User: Which surface does this nanobody cover on its target, a bacterial DUF2203 domain-containing protein?

Target: MSDPGFFPPRIFSLDEAEALLPQLRPILNVLSRARTQQAEAQRELSERYHGGRGNGHPVPGGELDRLHGAMDQAQEHIQESVAAITGLGCELKDPDRGMVDFRTVRDGRVVYLCWLMEEPRILFWHDLDGGFAGRQPL

Starting nanobody: DVQLVESGGGLVQPGGSLRLSCAASESISSRLALAWYRQGPGEQRELVAVIASFRNTGYADSVKGRFTISRDNAKNMVYLLMSNLRPEDTAVYYCNRLSGQPWGQGTQVTVSS

Structure prediction before any mutation:
Amino acid sequence: MSDPGFFPPRIFSLDEAEALLPQLRPILNVLSRARTQQAEAQRELSERYHGGRGNGHPVPGGELDRLHGAMDQAQEHIQESVAAITGLGCELKDPDRGMVDFRTVRDGRVVYLCWLMEEPRILFWHDLDGGFAGRQPL
Amino acid sequence: DVQLVESGGGLVQPGGSLRLSCAASESISSRLALAWYRQGPGEQRELVAVIASFRNTGYADSVKGRFTISRDNAKNMVYLLMSNLRPEDTAVYYCNRLSGQPWGQGTQVTVSS
């Protein structure tokens, strides 16, 4: 079967996935802070437009430029962090929880090893369609 | 398009300190997340530290508390201050965008007595 534009996902052993966690934690921390920074800038912009009520002149441009710059900066940091995570061959499933899945073979079929950043190691798996709710202990 | 050149490596005793520098060929946008990686003998290249902004940094577990990444956008510089060095920190160190390519030549750090 020809598969243009598709690259097969990496398959990990438990040990291979575990070896990536020390690198994933710093990237996930940067990603999480960038998402918080983006949300804070969005909230400030919303408050300034709501406070102005929209029936007068625009808010002076210096502060709006700073807030839009902060949003753009945060978005770029988010994009680079996600690319670095997926470039390691794993799948970022929930940036807010720091949930990362690694495809593995278990009992003859492909499943996900599932890790949350706060967990000290990979302790769970779930079926490909199971998500966080389907997590089972290794 | 941005080229990053590493320097500041050398031979140092265990417990010692060293500061690596990374010079950009042009202005470093505050939008770039920048990182230090290292590759030890016979090992794969691994992330050591990442800086998105002054208040947004991350460190590999093996170097947390010993290494500090910083950036000076006005000087187009990224730094890695390494303290309490151990023999296992011996590696070629590389600076790059967090998700970027290509790699530069790197700078060798050797920790030995």

Model: It covers two helical stretches, roughly Pro22 to Gln37 and Asp72 to Ala84, numbering each chain sequentially rather than by an antibody scheme. The target's Pro26, Ile27 and Val30 form a hydrophobic patch, with polar residues such as Arg33, His77 and Glu80 nearby. Every structure and binding outcome here is computed, not measured.

User: Does Ala33Val/Leu98Asp in the nanobody give the target a stronger partner than the starting design?

Model: No, a far weaker one is predicted, with no reliable pose. Originally, the backbone of Ala33 in CDR1 hydrogen-bonds to the target's Glu80, and Leu98 in CDR3 rests on its Ile27, Ser81 and Ala84. A charge on that largely nonpolar spot is plausibly costly, though valine may contribute.

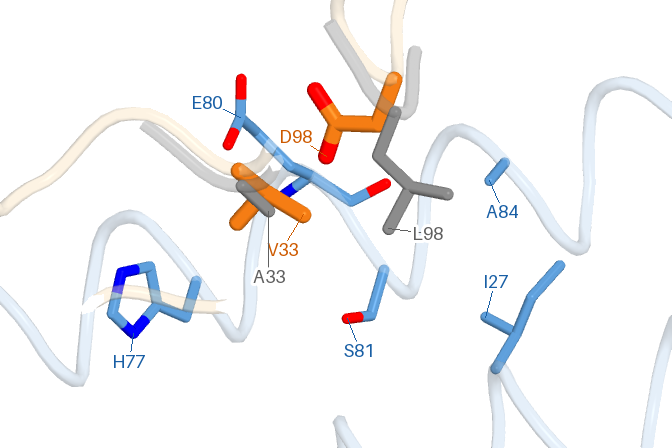
Leu98Asp and Ala33Val laid onto the earlier pose near Ile27, Glu80 and Ala84, with old side chains gray, new ones orange and target residues blue. These views use one predicted model apiece and draw its polar contacts as dashes; some don't hold up in repeat predictions, and the text doesn't count them.

User: Does Ser30Asn/Gly58Tyr cost us anything in binding?

Model: Yes, a large loss is predicted. In CDR1, Asn30 keeps serine's backbone bond to the target's His77 but drops the one to Gln73. In CDR2, Tyr58 lies against the target's Pro26, Asn29 and Val30, where glycine made little contact. The binder's Ala33 and Asn56 lose hydrogen bonds, so the ring may displace its neighbors.

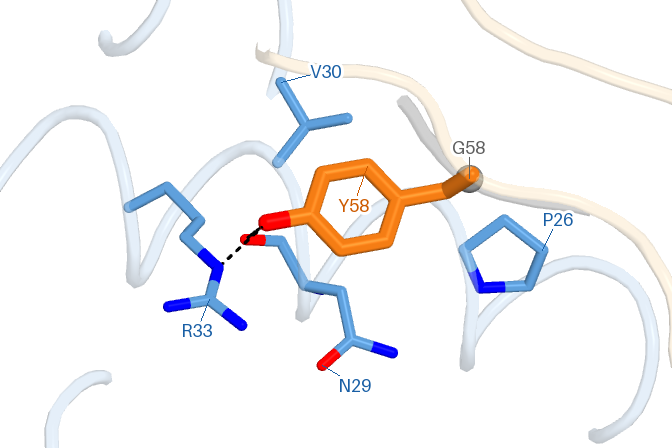
Gly58Tyr beside the target's Pro26, Asn29, Val30 and Arg33.

User: Consider Arg31Gln/Leu32Gln/Thr57Asn. Does it raise, lower or preserve binding?

Model: It lowers predicted binding sharply, leaving no dependable pose. In the running best, Arg31 forms a salt bridge with the target's Asp72, Leu32 grazes His77 and Glu80, and the Thr57 backbone bonds to Arg33. The three mutations cannot be judged separately.

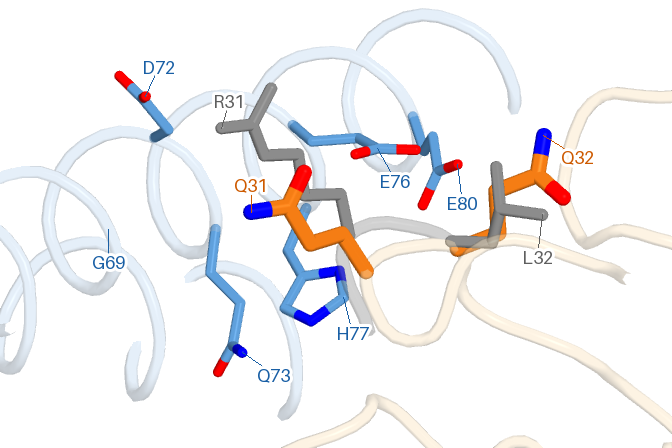
Arg31Gln and Leu32Gln near the target's Asp72, Glu76, His77 and Glu80.

User: Is binding preserved, improved or reduced following Leu32Phe/Gly58Ile?

Model: Greatly reduced, by prediction. Both larger side chains add contact, Phe32 with the target's Glu76 and Glu80, and Ile58 with its Pro26, Asn29, Val30 and Arg33. But the binder's Ser30 loses its bond to Gln73, and Arg31 trades Asp72 for Glu76. Hydrophobic bulk may be a poor match for these charged surroundings.

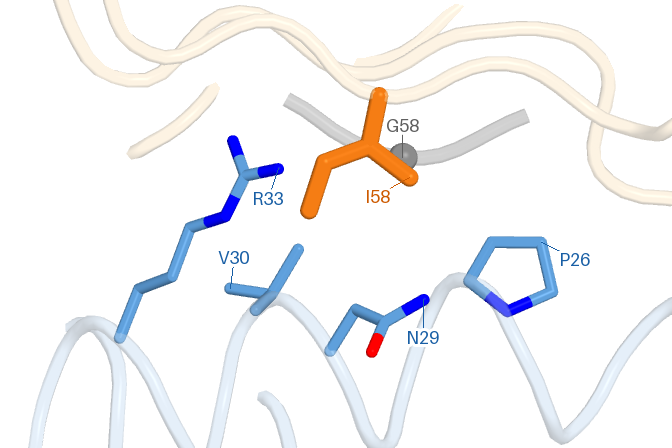
Gly58Ile with the target's Pro26, Asn29, Val30 and Arg33.

User: Relative to the running best, would Ala33Thr/Gly58Asp be expected to raise or lower binding?

Model: Raise it, most likely, and this variant becomes the running best. Thr33 keeps the backbone bond to the target's Glu80 and adds a side-chain hydrogen bond. Asp58 meets the target's Pro26, hydrogen-bonds to Asn29 and forms a salt bridge with Arg33. Both supply compact, complementary polar groups, which seems to outweigh a lost backbone bond from the binder's Leu47 to Gln23.

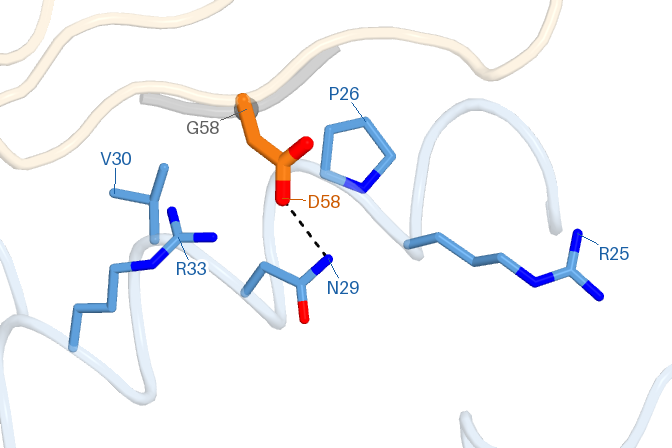
Gly58Asp among the target's Arg25, Pro26, Asn29 and Arg33.

User: Does Ser30Asn/Thr33Lys make a stronger partner than the running best?

Model: No, a much weaker one in the prediction, which finds no convincing pose. The hydroxyls that bond to the target's Gln73 and Glu80 both go. Lysine complements glutamate in charge but may be too long here, and Ser30Asn now appears in two losing variants.

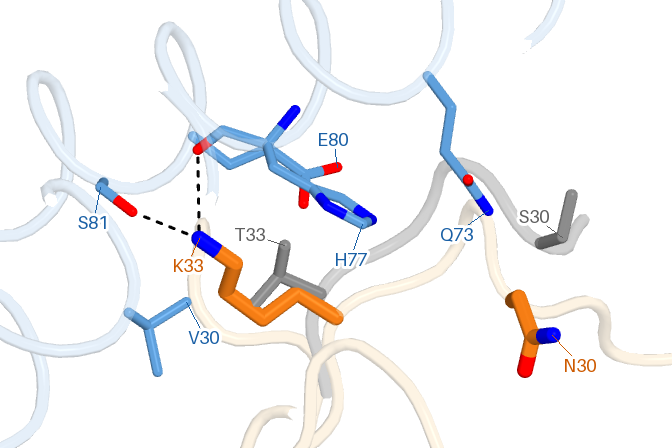
Thr33Lys and Ser30Asn near the target's Gln73, His77 and Glu80.

User: Do we give up any binding with Arg31Lys/Thr57Ala?

Model: No, predicted binding holds about level, and the running best stays. Lys31 touches only the target's Glu76, giving up Gln73 and the Asp72 salt bridge, which therefore looks dispensable. Ala57 still bonds to the target's Arg33, since that bond uses the backbone.

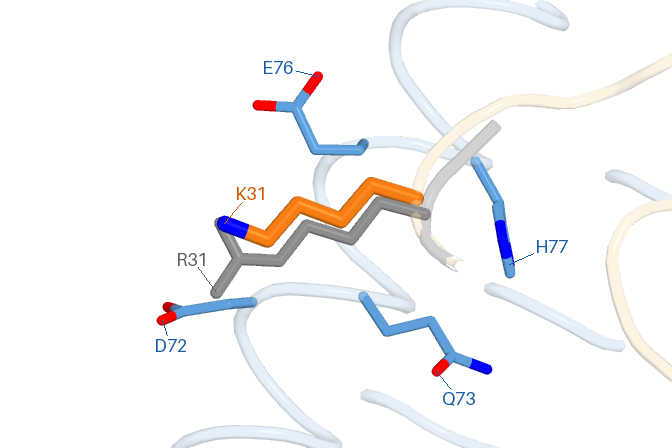
Arg31Lys by the target's Asp72, Gln73 and Glu76.

User: Take Thr33Ser/Arg55Lys/Asp58Met. Does binding rise, fall or hold?

Model: It is predicted to fall steeply, without a trustworthy pose. Methionine cannot reproduce aspartate's polar bonds to the target's Asn29 and Arg33, and serine lacks threonine's methyl group next to Glu80. Either could matter, while the binder's Arg55 was only brushing Arg33.

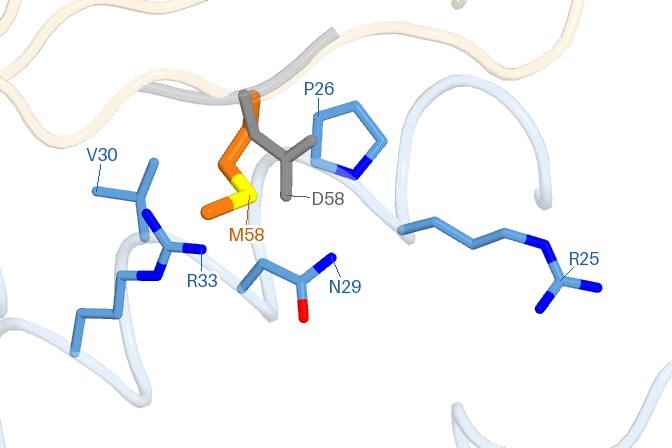
Asp58Met near the target's Pro26, Asn29 and Arg33.

User: Following Ser53Arg/Tyr59Phe, is binding improved, reduced or preserved?

Model: Much reduced, as modelled. In CDR2, Ser53 hardly reaches the target's Gln37, whereas Arg53 extends to Gln73 and His77. Position 59 stays marginal beside Pro26. The binder's Ser30 and Ala52 lose their backbone bonds to His77, and Arg31 loses its salt bridge, suggesting that the long arginine intrudes on an occupied site.

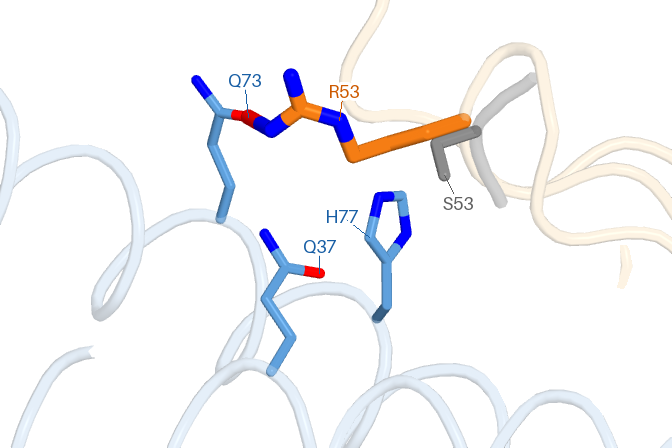
Ser53Arg with the target's Gln37, Gln73 and His77.

User: Would you expect Leu32Asn/Thr33Lys to raise or lower binding?

Model: Lower it, most likely by a lot, and no credible pose emerges. Leu32 has little target contact to lose, but Thr33 holds the target's Glu80. This second loss with lysine suggests that position 33 needs a short side chain, though lysine never appears alone.

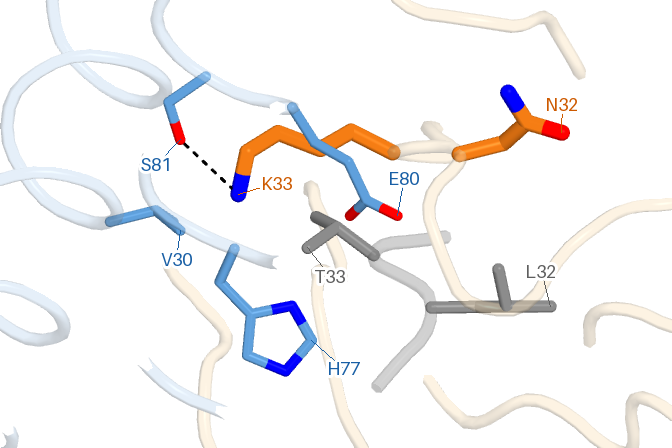
Thr33Lys and Leu32Asn near the target's His77 and Glu80.

User: Would Asp58Gly/Leu98Pro give the target a stronger partner?

Model: No, a weaker one is predicted. Gly58 forfeits the bonds to the target's Asn29 and Arg33, and Pro98 only skims Glu80 and Ala84, where leucine rested on Ile27 and Ala84. The binder's Thr33 also loses its backbone bond to Glu80. Both mutations remove contact, so either could be responsible.

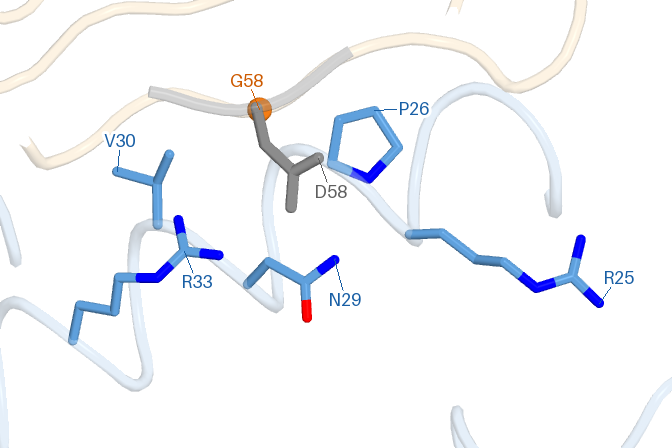
Asp58Gly beside the target's Pro26, Asn29 and Arg33.

User: Is there a binding cost to Asn56Ile/Asp58Tyr/Arg97Lys?

Model: Yes, a heavy predicted cost, with the pose left uncertain. Isoleucine cannot make Asn56's hydrogen bonds to the target's Arg33 and Val30 backbone, and tyrosine removes the charge at 58. Lysine stays positive but may not reproduce Arg97's salt bridge from CDR3 to Glu80. Three polar anchors change at once.

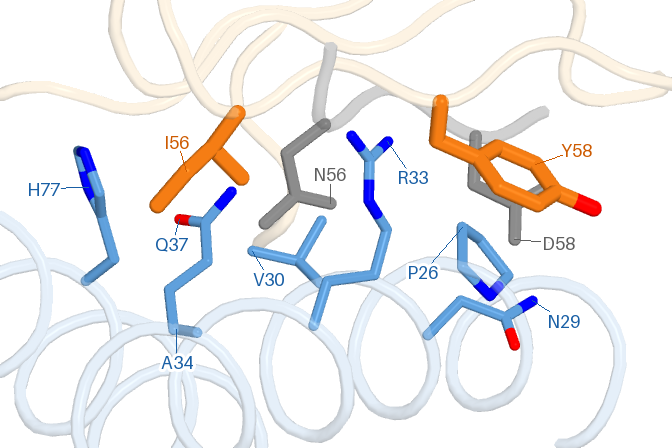
Asn56Ile and Asp58Tyr near the target's Asn29, Val30 and Arg33.

User: Consider Leu32Asn/Ser53Tyr/Thr57Trp. Does it raise, lower or preserve binding?

Model: It lowers predicted binding. Tyr53 gains a hydrogen bond to the target's Gln37 and leans on Gln73 and His77, while Asn32 stays peripheral. Trp57 keeps the backbone bond to the target's Arg33, but Asp58 loses its salt bridge there. Again, more contact from position 53 comes without an overall gain.

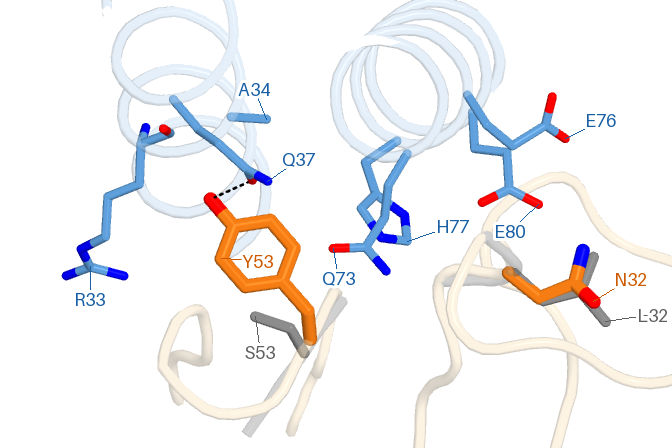
Ser53Tyr and Leu32Asn near the target's Gln37, Gln73, His77 and Glu80.

User: Is binding preserved, improved or reduced following Val50Ile/Tyr59Ala?

Model: Preserved, by prediction, so the running best is unchanged. Ile50 in CDR2 adds the target's Ile27 to valine's contacts with Pro26 and Val30, and Ala59 is as marginal as tyrosine was. The Asp58 salt bridge disappears here too, so its loss alone need not mean weaker predicted binding.

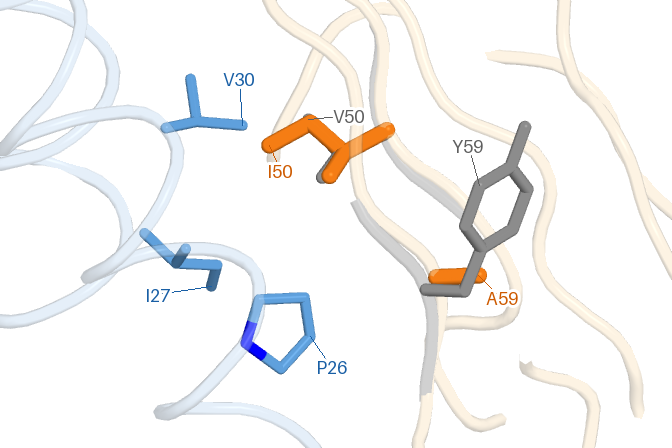
Val50Ile and Tyr59Ala by the target's Pro26, Ile27 and Val30.

User: Relative to the running best, would Leu32Asn/Tyr59Pro raise or lower binding?

Model: Lower it, according to the prediction. Asn32 now hydrogen-bonds to the target's Glu76 and Glu80, and Pro59 meets Arg33. However, the pose shifts, and the binder's Ser30 loses its backbone bond to His77 while Arg31 loses Asp72 and Gln73. Proline may distort the backbone, although every variant changing Leu32 has also fared worse.

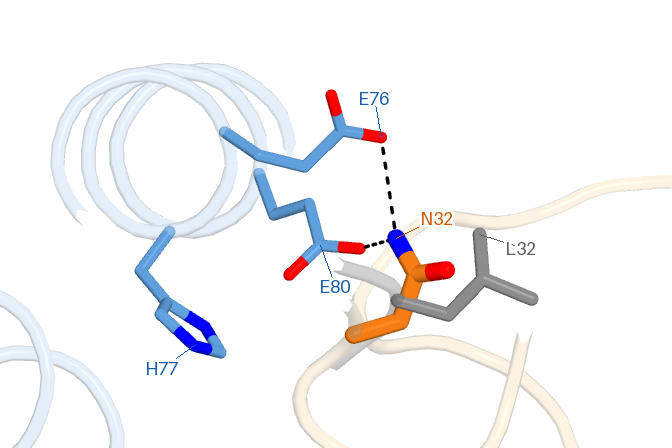
Leu32Asn with the target's Glu76, His77 and Glu80.

User: Does Arg31Lys/Phe54Pro/Thr57Ala give the target a stronger partner?

Model: Yes, a stronger one is predicted, and it becomes the running best. Lys31 again touches only the target's Glu76, and Ala57 keeps its backbone bond to Arg33. That pair was neutral earlier, which points to Phe54Pro. Position 54 has no steady target contact before or after, so contacts do not explain the gain; proline may stiffen CDR2 in a useful shape.

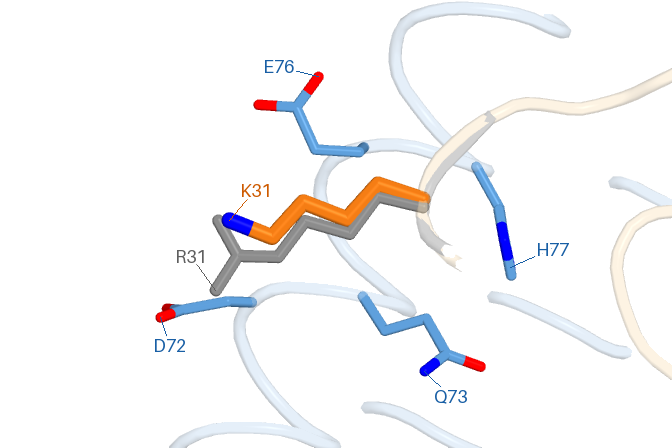
Arg31Lys near the target's Asp72, Gln73 and Glu76.

User: Does Lys31Leu/Asn56Gln cost us anything in binding?

Model: Yes, much predicted binding is lost. Leu31 lies against the target's Gln73 as well as Glu76, but brings no positive charge. The longer Gln56 bonds to Gln37, abandoning the target's Val30 and Arg33. The binder's Ser30 and Ala52 also lose their bonds to His77, so asparagine's shorter reach may help seat the loops.

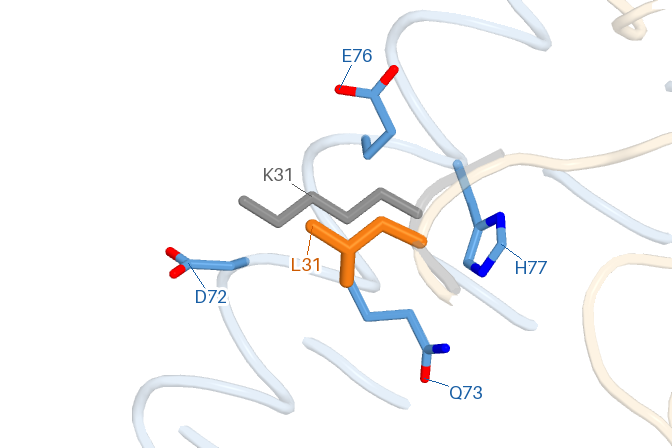
Lys31Leu beside the target's Asp72, Gln73 and Glu76.

User: Which design is best overall, and what does this target want from a binder?

Model: The best carries Arg31Lys/Ala33Thr/Phe54Pro/Thr57Ala/Gly58Asp. It has a confidently modelled interface and is predicted to bind far better than the start.

Final nanobody: DVQLVESGGGLVQPGGSLRLSCAASESISSKLTLAWYRQGPGEQRELVAVIASPRNADYADSVKGRFTISRDNAKNMVYLLMSNLRPEDTAVYYCNRLSGQPWGQGTQVTVSS

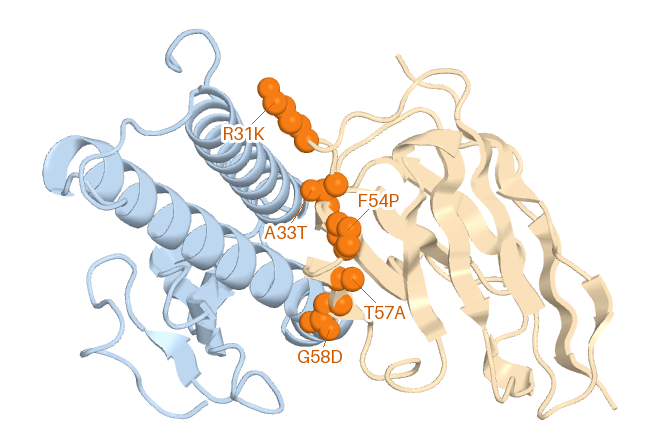
The final complex, with the target pale blue, the binder pale orange and side chains that differ from the start as orange spheres.

The predictions favor compact polar side chains on the binder: Ser30 at the target's Gln73 and His77, Thr33 at Glu80, Asn56 at the Val30 backbone, and Asp58 at Asn29, though its salt bridge to Arg33 is absent from the final model. Aliphatic Leu47, Val50 and Leu98 cover the target's Pro26, Ile27, Val30 and Ala84. The binder's Arg97 and Asp61 pair with Glu80 and Arg25, while Ala52 and Ala57 bond through their backbones to His77 and Arg33. Proline is favored at 54, and arginine or lysine serves at 31.

The predictions disfavor lysine at 33, bulk at 53, large uncharged residues at 58, and replacing Ser30, Leu32, Asn56 or Leu98, although all these cautions come from combined mutations. Above all, they discourage adding contacts at the expense of the existing hydrogen bonds to the target's His77 and Glu80.